# Editing a nanobody against bacterial glutathione S-transferase

Target, a bacterial glutathione S-transferase: MKLYWCEQTRAFRIVWMLEELGEPYERIRVGIRDGENRDDPDFRAASPMGKVPAISDGSTRLWDSGAICLYLADKYPKDGLGVPIDDPRRGEFLQWLMFTNSVIEPAMVERFMNLEPKPSSYGHGSFDSMIAVLERGVAGGPWIMGERFTAADVLIGSSVHVMDLFGILPDSPLLKDYVERCRDRPALQKALVLDRPA

Starting binder, a nanobody (VHH): QVQLVEYGGGSVQAGGYLRLSCVASGSLLGFSFLGWYRQAPGKERELVASILNDGNIKYADSVKGRFTISRDNAKNTVYLQMNSLKPEDTAVYYCAAIDISDDYVLYWGQGTQVTVSS

In silico complex, binder last:
Amino acid sequence: MKLYWCEQTRAFRIVWMLEELGEPYERIRVGIRDGENRDDPDFRAASPMGKVPAISDGSTRLWDSGAICLYLADKYPKDGLGVPIDDPRRGEFLQWLMFTNSVIEPAMVERFMNLEPKPSSYGHGSFDSMIAVLERGVAGGPWIMGERFTAADVLIGSSVHVMDLFGILPDSPLLKDYVERCRDRPALQKALVLDRPA
Amino acid sequence: QVQLVEYGGGSVQAGGYLRLSCVASGSLLGFSFLGWYRQAPGKERELVASILNDGNIKYADSVKGRFTISRDNAKNTVYLQMNSLKPEDTAVYYCAAIDISDDYVLYWGQGTQVTVSS
């Protein structure tokens, strides 16, 4: 399996996912800014938008961190980061996986771009409503799905980590405690070391 | 291609002051986030102060009332005024920026040492 990534991008969340799984992978750097491997045909086939992260797994090519996390969780069910299709909580698992890219990411863009909030028009609602949903999600702790850490926590936890890193995470004891629990995981610690600039 | 270079670090006595500068090789107007981080020995890098594109400013609780972040767009420079320095402020200080046009890639300066003696 090949992971196309770049340091200091949201691609680190897939490094974290793979480290939590403990499955073998090869990281291929795509220099978002310096152009390294950006025109590689194998990368462009895996990422039509030219963005990271993307994976190549035999003949399978995927982009989108949510899709990649779901794919990996279902590919390696014995590693315990997924929820099976026939599990009554499968729908809840899918909604948290989708929440990252459909709600959190657009809400962060709204905050960083200083866009006027239009919650009835925007599919993501607002930054404040996104935070409120996250607080409710982690309140039953320790993880977003309850007692077991899953791929939903990789996506949600990496997003809360990024918001905290950039100073836009509200002063929420629930979210601050949650992100510290994520940071205590050896797999995230390793992913952050691998994410350091060269 | 953006480079960030920090200046103004050094050694001071507790209660003293320093002013850090971060000079960007390009326009600050392209950045949605400008921030100062610090890393003490054996600790993780932590956010000290930030300015968002809307002018919203945030400080770490440990520095509120003592540190002031500001920017000079004409000089492509971000400042950190550090007053009432304490020994626990001893760290390497890093400037950071997010270039929104490049998929939110975070740029770091090389760092400048601040040492506060008791």

The target site combines helical residues, including Arg10, Glu105, Phe112 and Phe166, with loop residues such as Gln8, Arg33 and Lys51. Numbering is sequential along each chain and follows no antibody scheme. Nothing here is measured; all structures and outcomes are predicted.

## Mutant 1: Phe33Ala and Ile100Val

Binder Phe33 lies in CDR1 and Ile100 in CDR3. Their contacts are unknown, as the starting design cannot be placed reliably. For binding, the pair is predicted to be beneficial, and it is kept.

Ala33 rests against target Phe112, and Val100 against target Phe112 and Met113. Smaller side chains may make room for that ring, though neither edit can be credited alone.

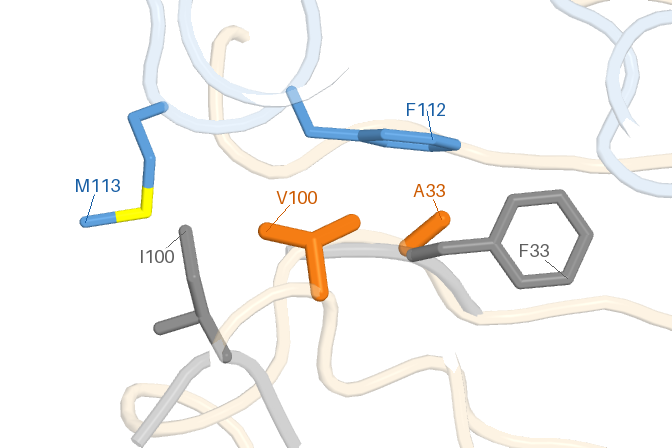
Phe33Ala and Ile100Val by target Phe112 and Met113 (blue), with old side chains (gray) overlaid on the new pose and its new side chains (orange). Here and below, any dashes link polar atoms that lie close in one sampled model; the description keeps to bonds found in a majority of the models.

## Mutant 2: Asp103Glu

In CDR3, Asp103 forms salt bridges with target Arg10 and Lys51. Asp103Glu is expected to leave an about equally good binder, so Asp stays.

Glu103 bridges only to target Lys51, and binder Tyr104 loses its hydrogen bond to the target Glu105 backbone. Keeping the negative charge is probably enough here.

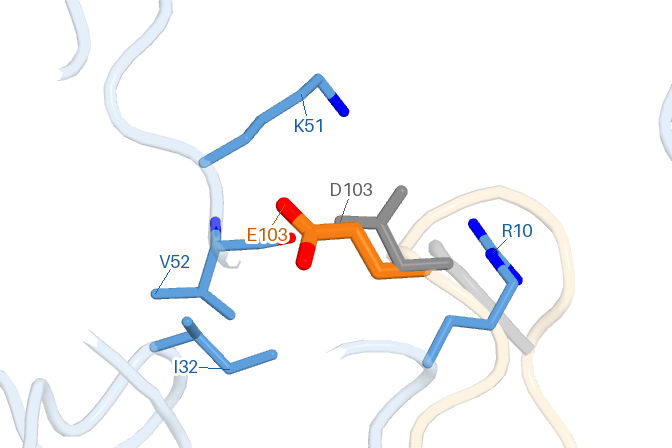
Asp103Glu with target Arg10, Ile32, Lys51 and Val52.

## Mutant 3: Val100Ile and Tyr107Met

In CDR3, Val100 touches target Phe112 and Met113, while Tyr107 lies against target Arg33. This mutant is predicted to come out behind the best design so far and is dropped.

No reliable pose remains. Extra bulk at 100 or the missing ring at 107 could be responsible.

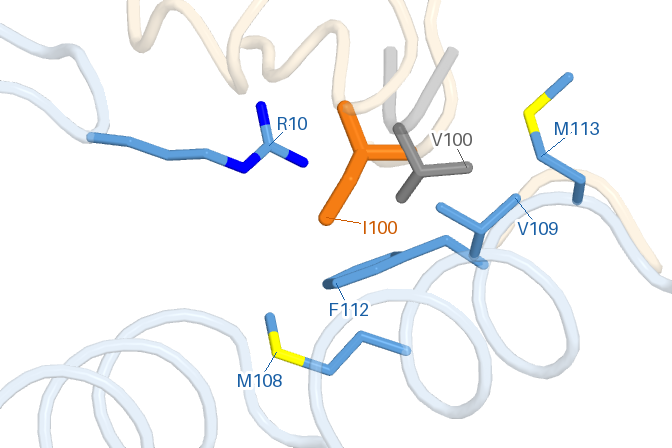
Val100Ile with target Arg10, Met108, Val109, Phe112 and Met113.

## Mutant 4: Asp54Gly and Tyr104Trp

Asp54 in CDR2 touches target Asn114. Tyr104 in CDR3 contacts target Arg10, Glu105, Met108, Phe112 and Phe166, and hydrogen-bonds to the target backbone at Glu105 and Val109. Set against the best design so far, the mutant is predicted to outperform it, and both edits carry forward.

Trp104 sits among target Arg10, Phe12, Arg13, Glu105, Met108, Ser159 and Val162, hydrogen-bonding to Glu105. New backbone hydrogen bonds join binder Asn53 and Gly54 to target Phe112, and binder Asp103 to target Arg10. The indole may fill the pocket better while glycine lets CDR2 approach, but their shares cannot be separated.

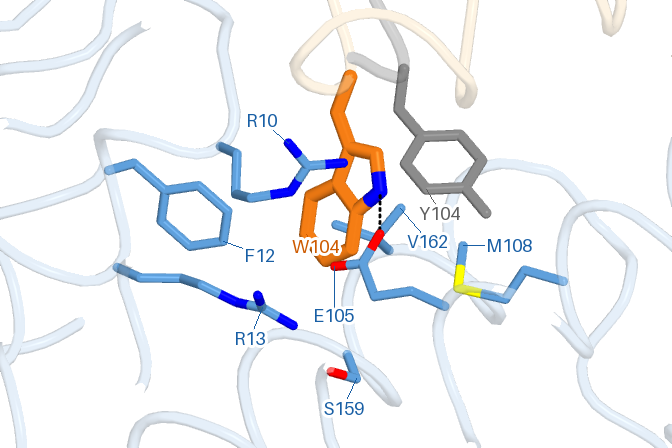
Tyr104Trp among target Arg10, Phe12, Arg13, Glu105, Met108, Ser159 and Val162.

## Mutant 5: Ala33Asn

Binder Ala33 rests on target Phe112. For binding, Ala33Asn is computed to be detrimental, so Ala stays.

Asn33 still meets the ring, but binder Ser32 loses it, and binder Asn53 loses its contacts with target Phe112 and Met113. A larger, polar group seems to unsettle this hydrophobic patch.

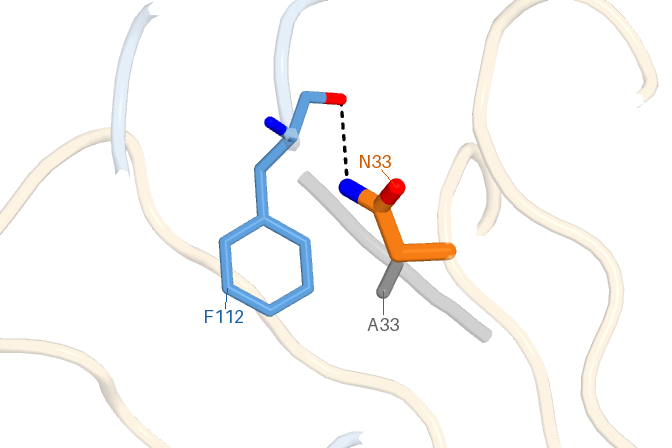
Ala33Asn beside target Phe112.

## Mutant 6: Asp103Tyr and Trp104Ser

Binder Asp103 holds target Arg10 by a salt bridge and a backbone hydrogen bond, and also contacts target Lys51 and Val52. Binder Trp104 fills the helical pocket. The edits are expected to leave a far weaker binder and are discarded.

The nanobody can no longer be placed with confidence, plausibly because it loses a charge pair and a buried ring together.

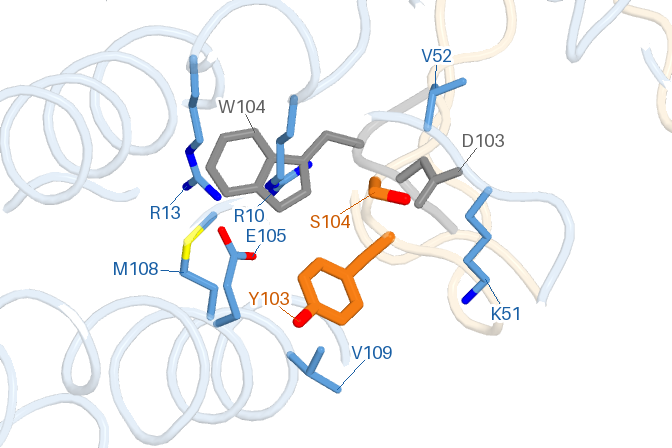
Asp103Tyr and Trp104Ser with target Arg10, Lys51, Glu105 and Met108.

## Mutant 7: Gly54Arg

Binder Gly54 hydrogen-bonds to target Phe112, backbone to backbone. By prediction, Gly54Arg should come out behind the best design so far, so Gly stays.

Arg54 only grazes target Met113 and Asn114, and the CDR2 backbone bonds to target Phe112 disappear. This turn probably needs glycine's small size or conformational freedom to make them.

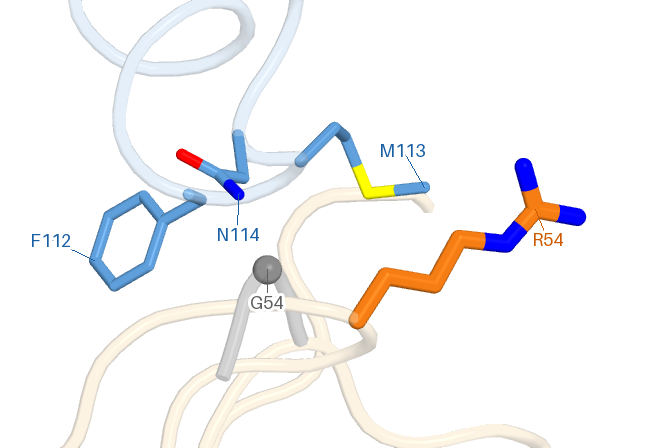
Gly54Arg with target Phe112, Met113 and Asn114.

## Mutant 8: Asp102Leu and Asp103Ile

In CDR3, Asp102 forms a salt bridge with target Lys51, and Asp103 with target Arg10. Compared with the best design so far, the mutant is predicted to underperform by a wide margin and is dropped.

Leu102 makes a backbone hydrogen bond to target Arg10, but Ile103 hardly engages, and binder Trp104 loses its packing against target Glu105 and Met108. Hydrophobic residues likely suit this basic patch poorly, and the disturbance seems to reach the pocket.

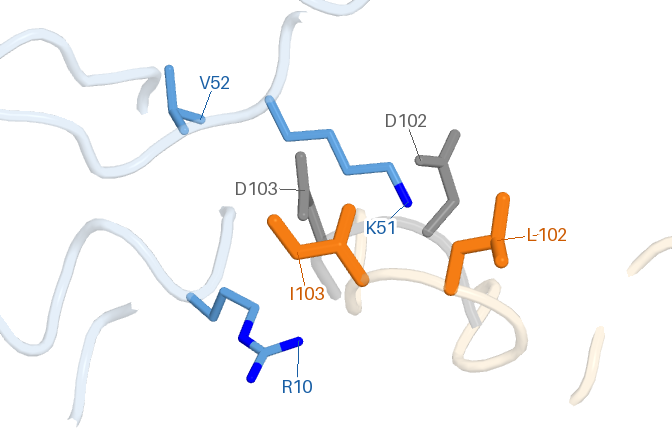
Asp102Leu and Asp103Ile with target Arg10, Lys51 and Val52.

## Mutant 9: Leu106Ile

Leu106 in CDR3 lies against target Gln8 and Phe166, and its backbone hydrogen-bonds to target Gln8 and Arg33. For binding, Leu106Ile is modelled as beneficial, and it is kept.

Ile106 retains those bonds and the target Phe166 contact but no longer packs against target Gln8. Binder Asp102 loses its salt bridge. The contacts do not explain the gain.

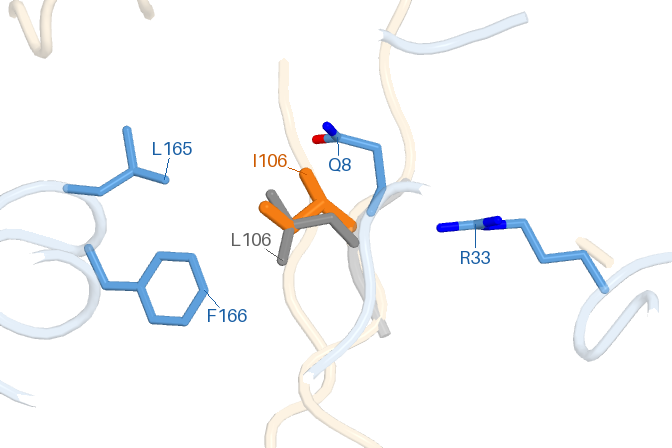
Leu106Ile with target Gln8, Arg33, Leu165 and Phe166.

## Mutant 10: Asp103Arg

Binder Asp103 still pairs with target Arg10 and touches target Lys51 and Val52. Asp103Arg is expected to leave a much weaker binder, so Asp stays.

Arg103 lies instead against target Ile32 and Arg33, close to the latter's positive charge. Binder Trp104 again loses packing against target Glu105 and Met108. Since Glu is tolerated here, charge reversal is the likely cause.

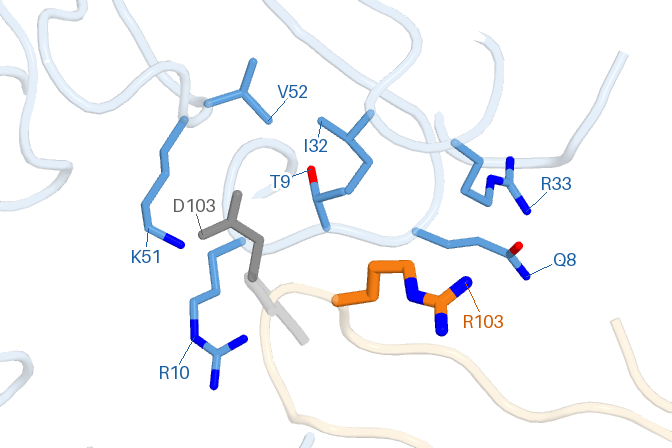
Asp103Arg with target Arg10, Ile32, Arg33 and Lys51.

## Mutant 11: Val100Ile and Ile106Lys

Binder Val100 now touches target Phe112 and Phe166. Binder Ile106 also meets that second ring and hydrogen-bonds to target Gln8 and Arg33. The pair is predicted to finish behind the best design so far and is not kept.

Ile100 finds room against target Met108, Val109 and Phe112, whereas Lys106 merely brushes target Arg33. Binder Asp103 loses its bonds to target Arg10. Lysine may be unwelcome near these arginines, but neither edit is isolated.

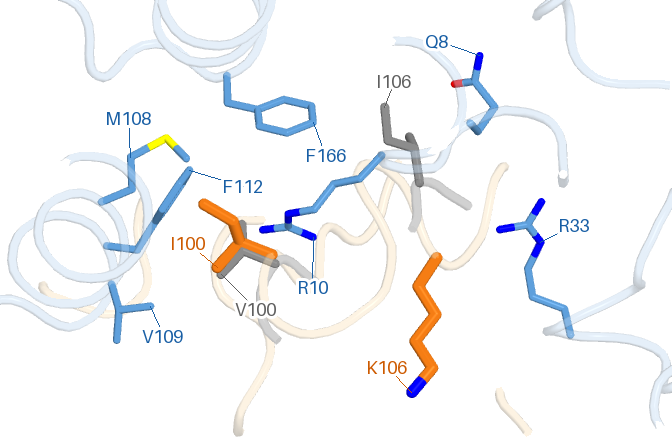
Val100Ile and Ile106Lys with target Gln8, Arg10, Arg33, Phe112 and Phe166.

## Mutant 12: Val105Ala

Val105 in CDR3 leans on target Arg33. Against the best design so far, Val105Ala is computed to perform better, and it carries forward.

Ala105 makes little contact itself, but binder Gln1, Ala33 and Leu52 gain contacts with target Asp34, Phe166 and Arg111, respectively. Trimming the side chain may let the whole nanobody settle closer.

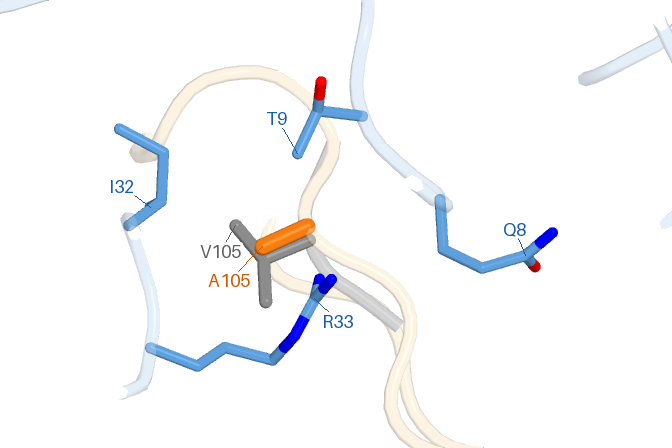
Val105Ala with target Gln8, Thr9, Ile32 and Arg33.

## Mutant 13: Asn56Asp and Ile98Leu

Asn56 in CDR2 scarcely reaches target Arg111, and Ile98 in CDR3 touches target Phe166. For binding, the pair is predicted to be roughly neutral, and it is not adopted.

Asp56 gains a salt bridge with target Arg111, and Leu98 adds contact with target Phe112. Binder Leu52 loses its contact with that arginine, which may offset the gains.

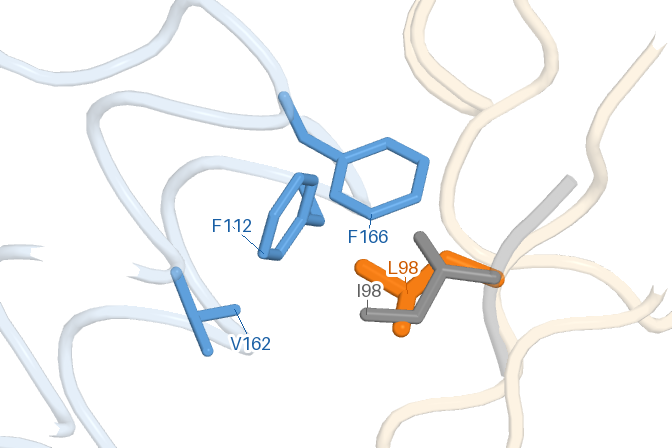
Ile98Leu with target Phe112, Val162 and Phe166.

## Mutant 14: Asn53Val

Asn53 in CDR2 rests on target Met113 and shares a backbone hydrogen bond with target Phe112. Asn53Val is expected to leave the binder about as good, so Asn stays.

Val53 keeps the packing but loses the bond. A new one from the binder Gly54 backbone to target Asn114 may compensate.

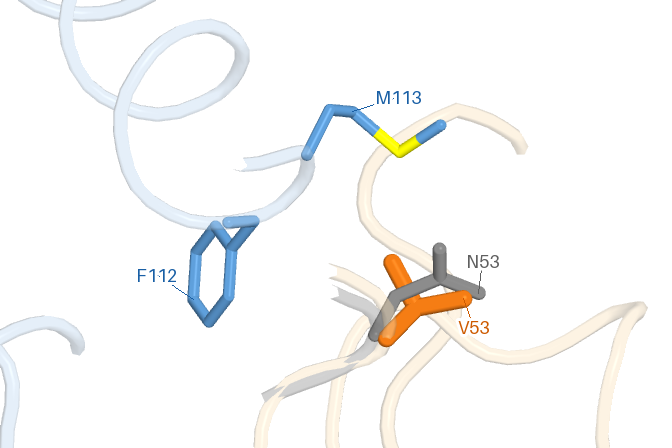
Asn53Val with target Phe112 and Met113.

## Mutant 15: Lys58Tyr

Lys58 in CDR2 touches target Gly167 and forms a salt bridge with target Asp171, near target Lys176. Lys58Tyr is predicted to come out about level with the best design so far, so Lys stays.

Tyr58 keeps only the glycine contact. The lost attraction and the relieved repulsion perhaps cancel.

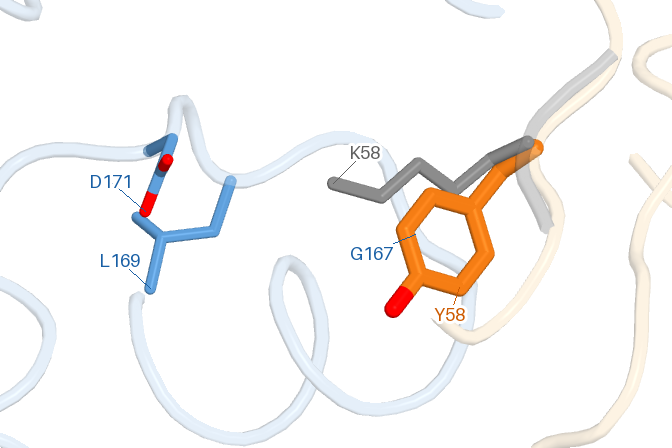
Lys58Tyr with target Gly167, Leu169 and Asp171.

## Mutant 16: Ile106Phe

Binder Ile106 touches target Phe166, with backbone bonds to target Gln8 and Arg33. Relative to the best design so far, Ile106Phe is computed to underperform, and it is dropped.

Phe106 keeps these contacts and adds target Leu165. However, binder Ser50 loses its hydrogen bond to the target Phe166 backbone, and binder Trp104 loses contact with target Ser158. The ring may push neighbouring parts of the interface apart.

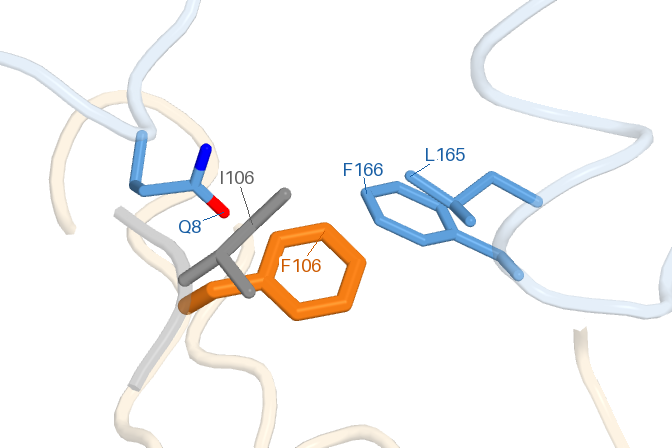
Ile106Phe with target Gln8, Leu165 and Phe166.

## The final design

Mutant 12 is the overall best and is predicted to bind far better than the start, with a confidently modelled interface. It carries Phe33Ala, Asp54Gly, Ile100Val, Tyr104Trp, Val105Ala and Leu106Ile.

Final sequence: QVQLVEYGGGSVQAGGYLRLSCVASGSLLGFSALGWYRQAPGKERELVASILNGGNIKYADSVKGRFTISRDNAKNTVYLQMNSLKPEDTAVYYCAAIDVSDDWAIYWGQGTQVTVSS

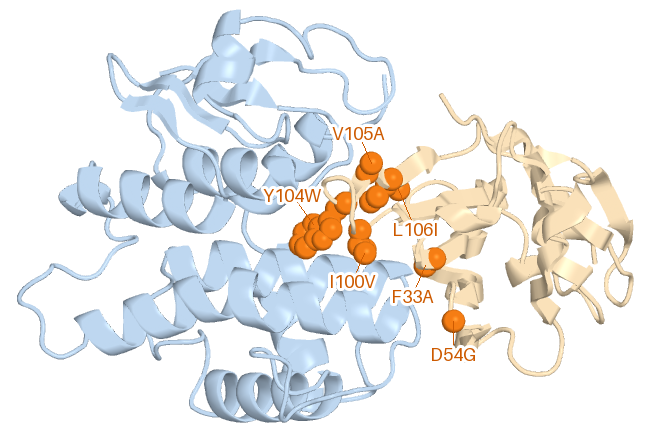
The final complex, with the target pale blue, the binder pale orange and the changed side chains as orange spheres.

## What this target wants

The predictions favor a CDR3 with an acidic residue at 103, facing target Arg10 and Lys51, and Trp at 104 in the adjacent helical pocket. They prefer small Ala at binder 105 and Ile over Leu or Phe at 106, whose backbone bonds to target Gln8 and Arg33.

Around target Phe112 and Phe166, they favor compact binder residues: Ala33 and Val100 for hydrophobic packing, and Gly54 for backbone pairing. Support for Val100 and Trp104 comes only from paired edits. Binder positions 53, 56, 58 and 98 tolerate the changes tried.

The largest predicted losses all involve removing the negative charge at binder 103. Other changes to avoid are a larger polar residue at 33, a long charged one at 54, and an aromatic ring or possibly a positive charge at 106.